The target is an NFACT RNA-binding domain-containing protein from a viral metagenome, and the sequence used here may represent one domain of it. The binder is a 124-residue nanobody. Residues are numbered sequentially along each chain, without an antibody numbering scheme.

Target sequence: MTFDYIFIIINIMTNFPTIIIGKNAKDNWRILEEACEDDLWFHVKDESSSYVIIENDYKTAITDEDIEEAAQICKQHSKLRDKKRVHINWLPVKYVKKGKMVGQAIMKKEPNTMRV

Starting nanobody: QVQLVESGGGLVQAGDSLRVSCAGSGFDFAYYSMGWFRQAPGKEREFVASINARGNTGYADSVRGRFTISRDNAESMMYLQMNSLKPEDTAVYYCAASNRYTRLVITPSEADYWGQGTQVTVSS

The site centres on the target strand Ile19–Ile21, flanked by loop residues including Phe16, Thr18 and Lys23. Nearby helices supply Asp27, Arg30, Asp66, Glu69, Ile73 and Gln76, with His77 in an adjoining loop. All structures and outcomes here are computational predictions, with nothing measured experimentally. Each round introduces mutations into the reference, the best nanobody so far.

## Round 1: position 32

The CDR1 mutation p.Tyr32Phe is predicted to improve binding greatly. Tyr32 only grazes target Lys23, whereas Phe32 rests against it. Losing the hydroxyl may let the ring settle against the lysine's aliphatic stem. The variant becomes the reference.

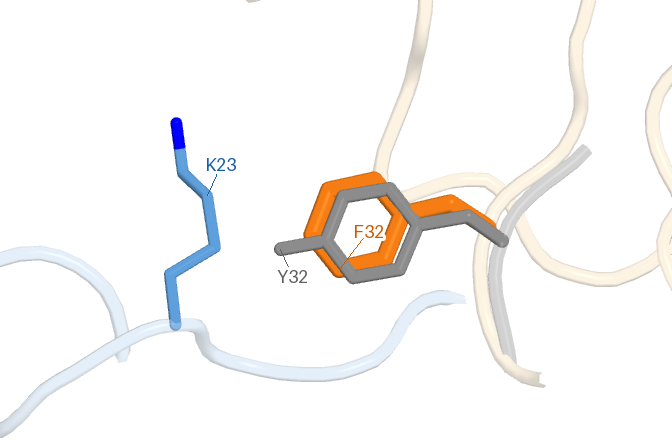
The p.Tyr32Phe mutation beside target Lys23, with the old side chain gray, the new one orange and target residues blue. The close-ups each come from a single predicted structure, whose polar contacts are dashed; the text follows the consensus of the predictions, so the two can differ.

## Round 2: position 31

With p.Tyr31Glu in CDR1, the nanobody is a far poorer predicted binder. Tyr31 lies against target Ile21, Ile73 and His77, while the glutamate variant cannot be placed reliably. A carboxylate probably suits this largely nonpolar patch badly, being costly to strip of water. The reference stays.

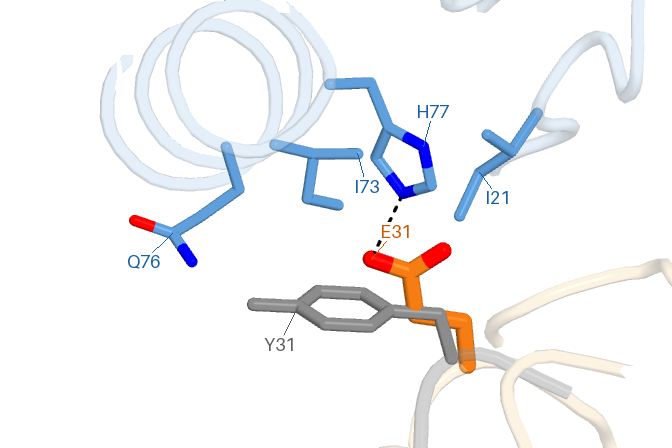
The p.Tyr31Glu mutation with target Ile21, Ile73, Gln76 and His77.

## Round 3: positions 31, 104 and 107

The combination p.Tyr31Val + p.Leu104Phe + p.Thr107Glu comes out far behind in the prediction and is discarded. In the reference's CDR3, Leu104 touches target Thr14 and Thr107 makes no lasting contact. The variant has no dependable binding geometry. Valine may be too short to replace the ring at 31, but the mutations cannot be judged separately.

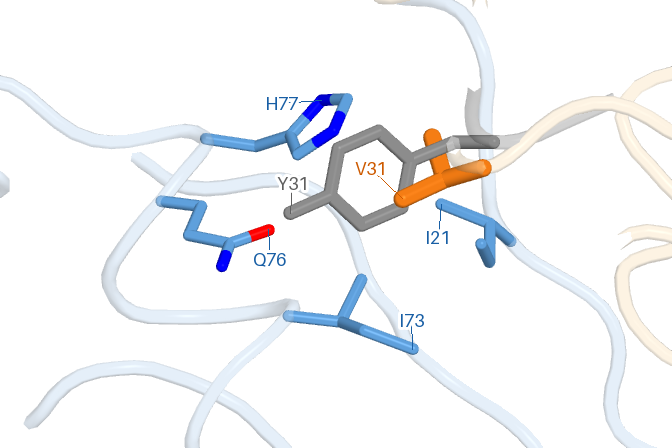
The p.Tyr31Val mutation with target Ile21, Ile73, Gln76 and His77.

## Round 4: positions 31, 33 and 100

Together, p.Tyr31Phe + p.Ser33Ala + p.Arg100Tyr are predicted to improve binding. Phe31 keeps the tyrosine's partners and adds target Gln76, while position 33 has no consistent contact in either form. In CDR3, Arg100 merely brushes target Ile19 and Ile20, whereas Tyr100 lies against Ile20, a plausible match of ring and hydrophobic strand. The binder also shifts, and its Asp112 gains side-chain packing with target Lys23. No single mutation can be credited, and all three carry forward.

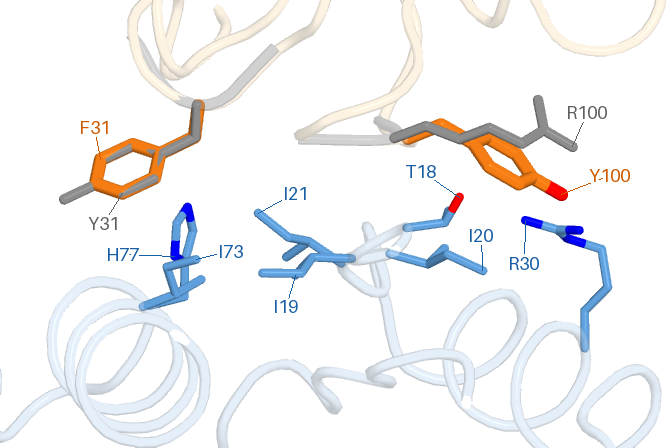
The p.Tyr31Phe and p.Arg100Tyr mutations with target residues including Ile20, Ile21, Ile73 and His77.

## Round 5: position 105

In CDR3, p.Val105Phe is predicted to impair binding severely and is not kept. Val105 makes glancing contact with target Ile10, but Phe105 finds no stable partner. Binder Ile106 gains contact with target Ile12, while Asp112 loses its packing with Lys23. The bulky ring may disturb the loop, although these small changes do not fully explain the loss.

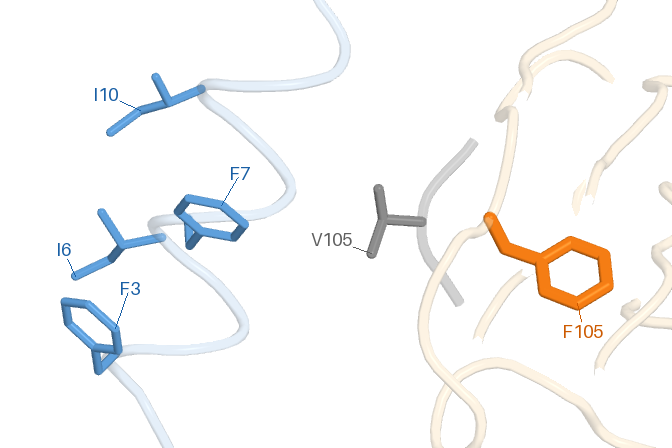
The p.Val105Phe mutation with target Phe3, Ile6, Phe7 and Ile10.

## Round 6: position 32

The reversion p.Phe32Tyr leaves predicted binding essentially unchanged. Both rings now rest against target Lys23. The advantage of phenylalanine in round 1 therefore seems to depend on context, perhaps on the binder's position before round 4. The reference keeps Phe32.

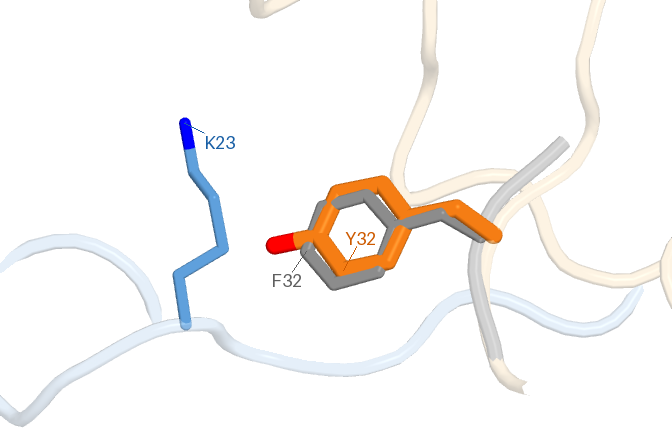
The p.Phe32Tyr mutation beside target Lys23.

## Round 7: positions 31 and 113

The pair p.Phe31Met + p.Tyr113His gives a much poorer predicted binder and is dropped. Met31 retains target Ile21 and His77 but loses Ile73 and Gln76. In CDR3, His113 gives up the tyrosine's faint contact with target Lys23. A flexible methionine may cover its patch less well than a flat ring, though either mutation could contribute.

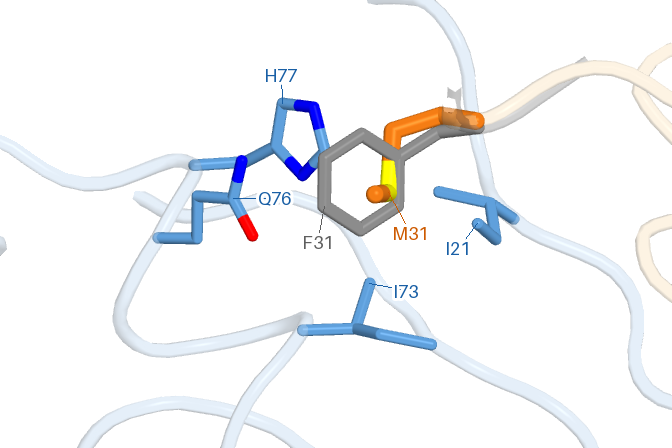
The p.Phe31Met mutation with target Ile21, Ile73, Gln76 and His77.

## Round 8: positions 31 and 98

With p.Phe31Tyr + p.Ser98Thr, the design comes out ahead in the prediction and becomes the reference. Tyr31 holds target Ile21, Ile73 and His77 but lets go of Gln76. Neither serine nor threonine at CDR3 position 98 engages the target consistently. The contacts do not explain the gain; the branched threonine might steady the loop, but its effect is not isolated.

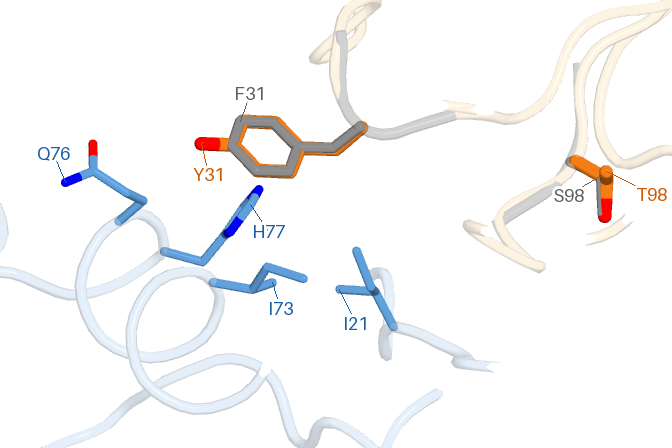
The p.Phe31Tyr and p.Ser98Thr mutations with target Ile21, Ile73, Gln76 and His77.

## Round 9: positions 31, 32 and 54

Combining p.Tyr31Leu + p.Phe32Trp + p.Arg54Lys is predicted to impair binding greatly. No reliable complex emerges. The mutations remove the ring at 31, enlarge the one beside target Lys23, and replace the CDR2 arginine that forms salt bridges with target Asp66 and Glu69. Lysine keeps the charge but lacks the broad guanidinium group. Any of these changes could be responsible, and none is retained.

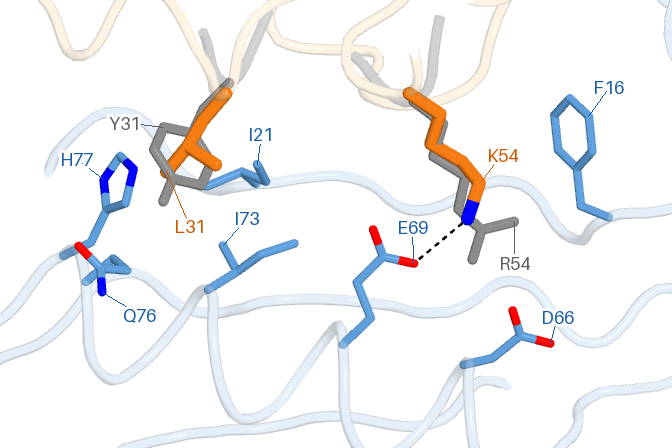
The p.Tyr31Leu and p.Arg54Lys mutations with target residues including Ile21, Asp66, Glu69, Ile73 and His77.

## Round 10: positions 28 and 54

The variant p.Asp28Thr + p.Arg54Tyr falls far behind in the prediction. In the reference, Asp28 of CDR1 hydrogen-bonds to target His77 and Arg54 pairs with Asp66 and Glu69; the variant's placement is uncertain. Tyrosine cannot offset those acidic charges, a plausible cause, though losing Asp28 may also matter. The reference stands.

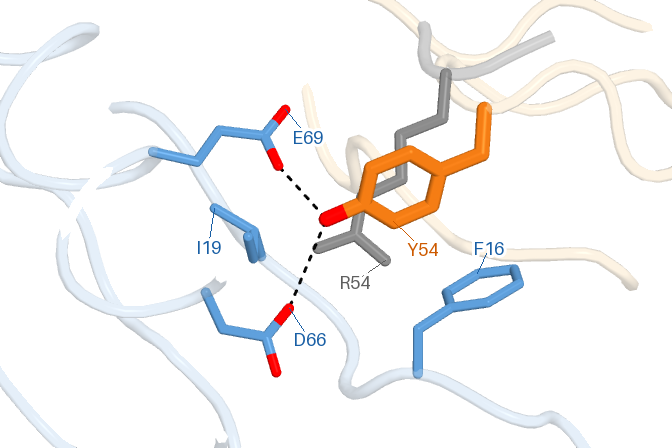
The p.Arg54Tyr mutation with target Phe16, Ile19, Asp66 and Glu69.

## Round 11: position 100

On its own, p.Tyr100Pro makes a far poorer predicted binder and is rejected. Tyr100 lies against target Thr18 and Ile20, between binder Asn99 and Tyr101, whose backbones hydrogen-bond to the target strand. The variant yields no trustworthy complex. Proline removes the aromatic surface and constrains the backbone, probably disrupting this pairing.

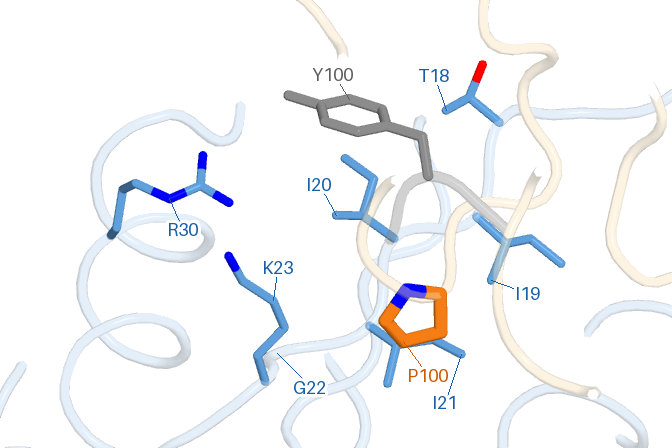
The p.Tyr100Pro variant laid onto the earlier design's pose, with target Thr18 through Lys23 and Arg30.

## Round 12: positions 31 and 56

The mutations p.Tyr31Phe + p.Asn56Arg are predicted to impair binding. Phe31 again adds target Gln76, and in CDR2 Arg56 touches target Phe16 as the asparagine does. With no partner lost, the contacts leave the decline unexplained. The result is compatible with a preference for Tyr31, a cost of Arg56, or both. Neither mutation is adopted.

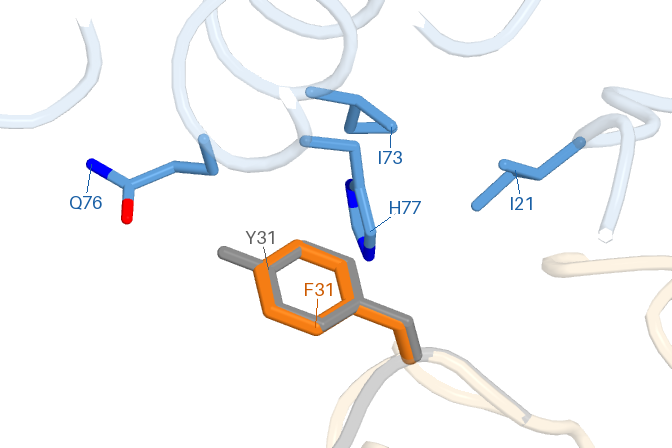
The p.Tyr31Phe mutation with target Ile21, Ile73, Gln76 and His77.

## Round 13: position 103

The CDR3 mutation p.Arg103Lys comes out level in the prediction. Both side chains only skim target Thr18, suggesting a peripheral position where either long, positive residue serves. Arg103 remains in the reference.

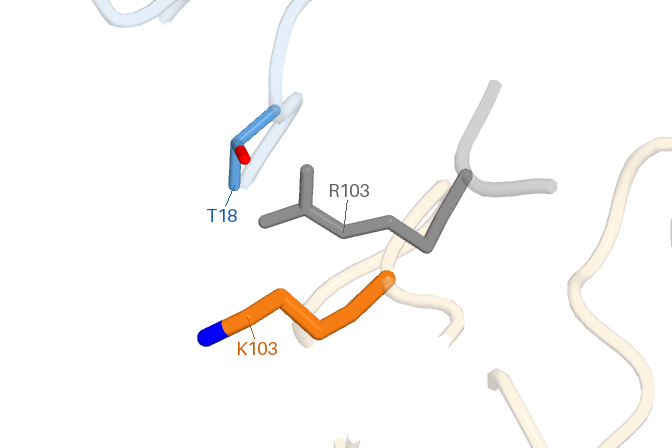
The p.Arg103Lys mutation beside target Thr18.

## Round 14: positions 100 and 112

Predicted binding is greatly impaired by p.Tyr100His + p.Asp112Ile, and the model cannot settle on a complex. Histidine offers a smaller, more polar ring than the tyrosine lying against target Thr18 and Ile20. Isoleucine cannot reproduce the salt bridge from CDR3 Asp112 to target Lys23. Both are plausible costs, and the pair is set aside.

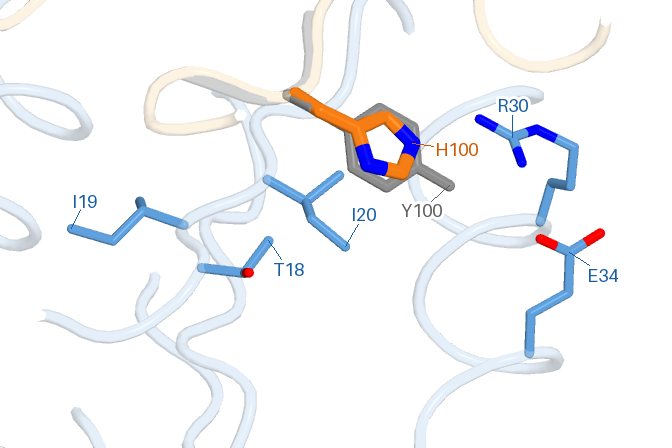
The p.Tyr100His mutation with target Thr18, Ile19, Ile20, Arg30 and Glu34.

## Round 15: positions 31, 104 and 112

The triple variant p.Tyr31Leu + p.Leu104Asn + p.Asp112Glu is a much poorer predicted binder and is not kept. Leu31 reaches only target His77, losing Ile21 and Ile73. Asn104 retains target Phe16 but loses the leucine's contacts with Ile12 and Thr14. Glu112 preserves the salt bridge to Lys23.

Elsewhere, binder Asp28 loses its hydrogen bond to His77, Phe32 parts from Lys23, and Thr102 no longer lies against Ile19. Reduced nonpolar coverage at 31 and 104 may loosen the wider interface.

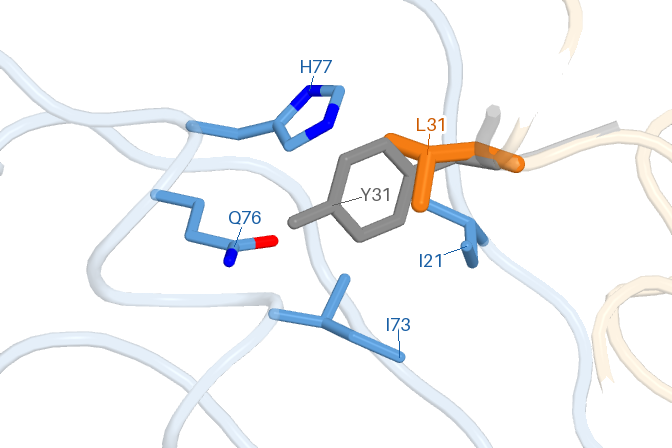
The p.Tyr31Leu mutation with target Ile21, Ile73, Gln76 and His77.

## Round 16: positions 54 and 59

In CDR2, p.Arg54Gln + p.Tyr59Ile comes out far behind in the prediction. Gln54 hydrogen-bonds to target Glu69, replacing the arginine's salt bridges to Asp66 and Glu69. Position 59 makes no regular target contact before or after. Lost charge pairing is the likelier explanation, although Ile59 could affect the nanobody's own structure. The reference is unchanged.

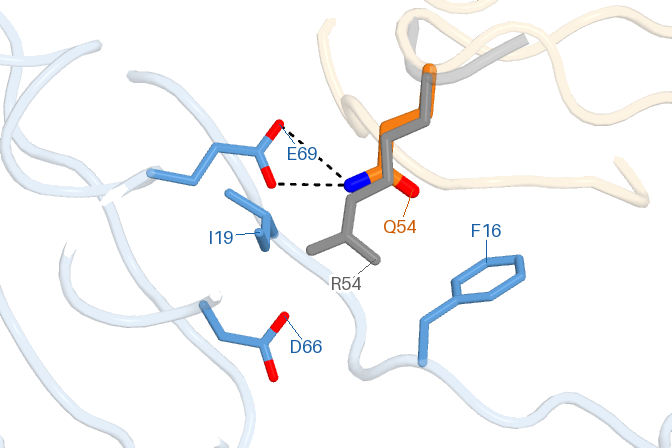
The p.Arg54Gln mutation with target Phe16, Ile19, Asp66 and Glu69.

## Round 17: positions 56 and 101

Introducing p.Asn56Thr + p.Tyr101Glu is predicted to impair binding severely, so the reference stays. Asn56 touches target Phe16, while Tyr101 pairs its backbone with Ile19, nestles among Ile19, Ile21, Glu69 and Ile73, and hydrogen-bonds to Glu69. The variant has no credible placement. Glutamate would put negative charge among isoleucines and beside another acid, making it the stronger suspect, though it is not tested alone.

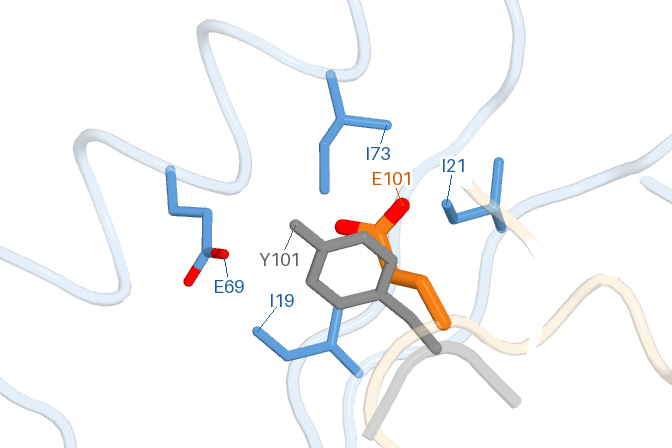
The p.Tyr101Glu variant laid onto the earlier design's pose, with target Ile19, Ile21, Glu69 and Ile73.

## Round 18: position 99

The CDR3 mutation p.Asn99His gives a poorer predicted binder and is not adopted. His99 keeps the backbone pairing with target Ile21 and the contact with Lys23. It loses the asparagine's hydrogen bonds to Asp27 and from side chain to Ile21 backbone, bonding instead to target Arg30. The compact amide appears to fit these polar partners better than an imidazole ring.

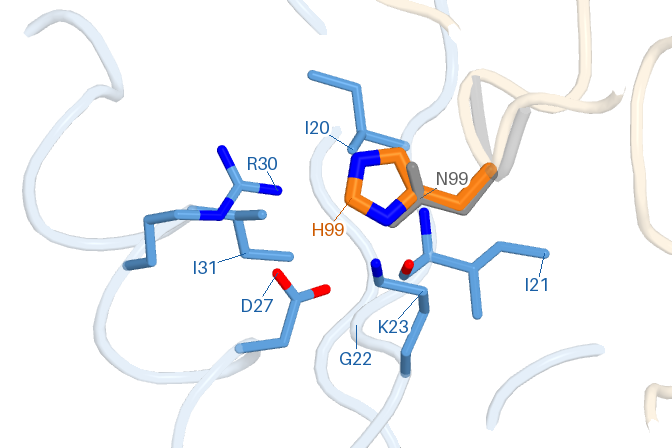
The p.Asn99His mutation with target residues including Ile21, Lys23, Asp27 and Arg30.

## Round 19: positions 100 and 112

With p.Tyr100Val + p.Asp112Asn, the nanobody comes out behind in the prediction. Val100 only brushes target Thr18, Ile19 and Ile20, where tyrosine lies firmly against Thr18 and Ile20. Asn112 still touches target Lys23 but forms no salt bridge. Reduced coverage and lost charge may both contribute, and the reference is retained.

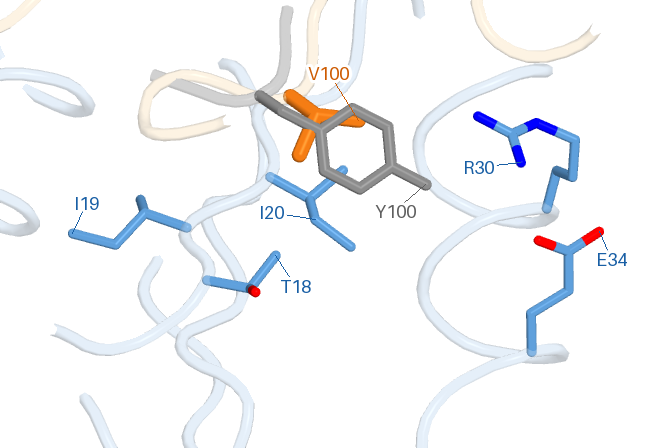
The p.Tyr100Val mutation with target Thr18, Ile19, Ile20, Arg30 and Glu34.

## The resulting design and what the target favors

The best design is the reference from round 8, carrying p.Tyr32Phe + p.Ser33Ala + p.Ser98Thr + p.Arg100Tyr relative to the start. It is a far better predicted binder than the starting nanobody, and its interface is modelled with confidence.

Final nanobody: QVQLVESGGGLVQAGDSLRVSCAGSGFDFAYFAMGWFRQAPGKEREFVASINARGNTGYADSVRGRFTISRDNAESMMYLQMNSLKPEDTAVYYCAATNYYTRLVITPSEADYWGQGTQVTVSS

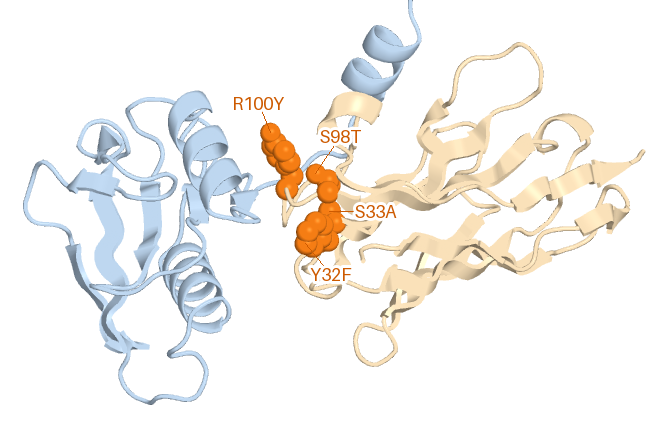
The whole final complex, with the target pale blue, the binder pale orange and side chains that differ from the start as orange spheres.

The predictions favor a CDR3 that pairs with the target's Ile19–Ile21 strand. Binder Asn99 supplies a compact amide for hydrogen bonding, Tyr100 covers target Thr18 and Ile20, and Tyr101 combines nonpolar contact with a hydrogen bond to Glu69. Binder Thr102 bonds to the backbone of target Pro17 and Ile19, while Leu104 covers Ile12, Thr14 and Phe16.

Around this core, they favor an aromatic ring at binder position 31 against target Ile21, Ile73 and His77, and another at 32 against Lys23. Complementary charges also appear useful, with binder Arg54 facing Asp66 and Glu69 and an acid at 112 facing Lys23, although these positions change only alongside others. Position 103 accepts arginine or lysine.

Single mutations argue against glutamate at binder position 31, histidine at 99, proline at 100 and phenylalanine at 105. With less certainty, the combined variants argue against aliphatic residues at 31, smaller side chains at 100, an acid at 101, a polar residue at 104, and loss of charge at 54 or 112.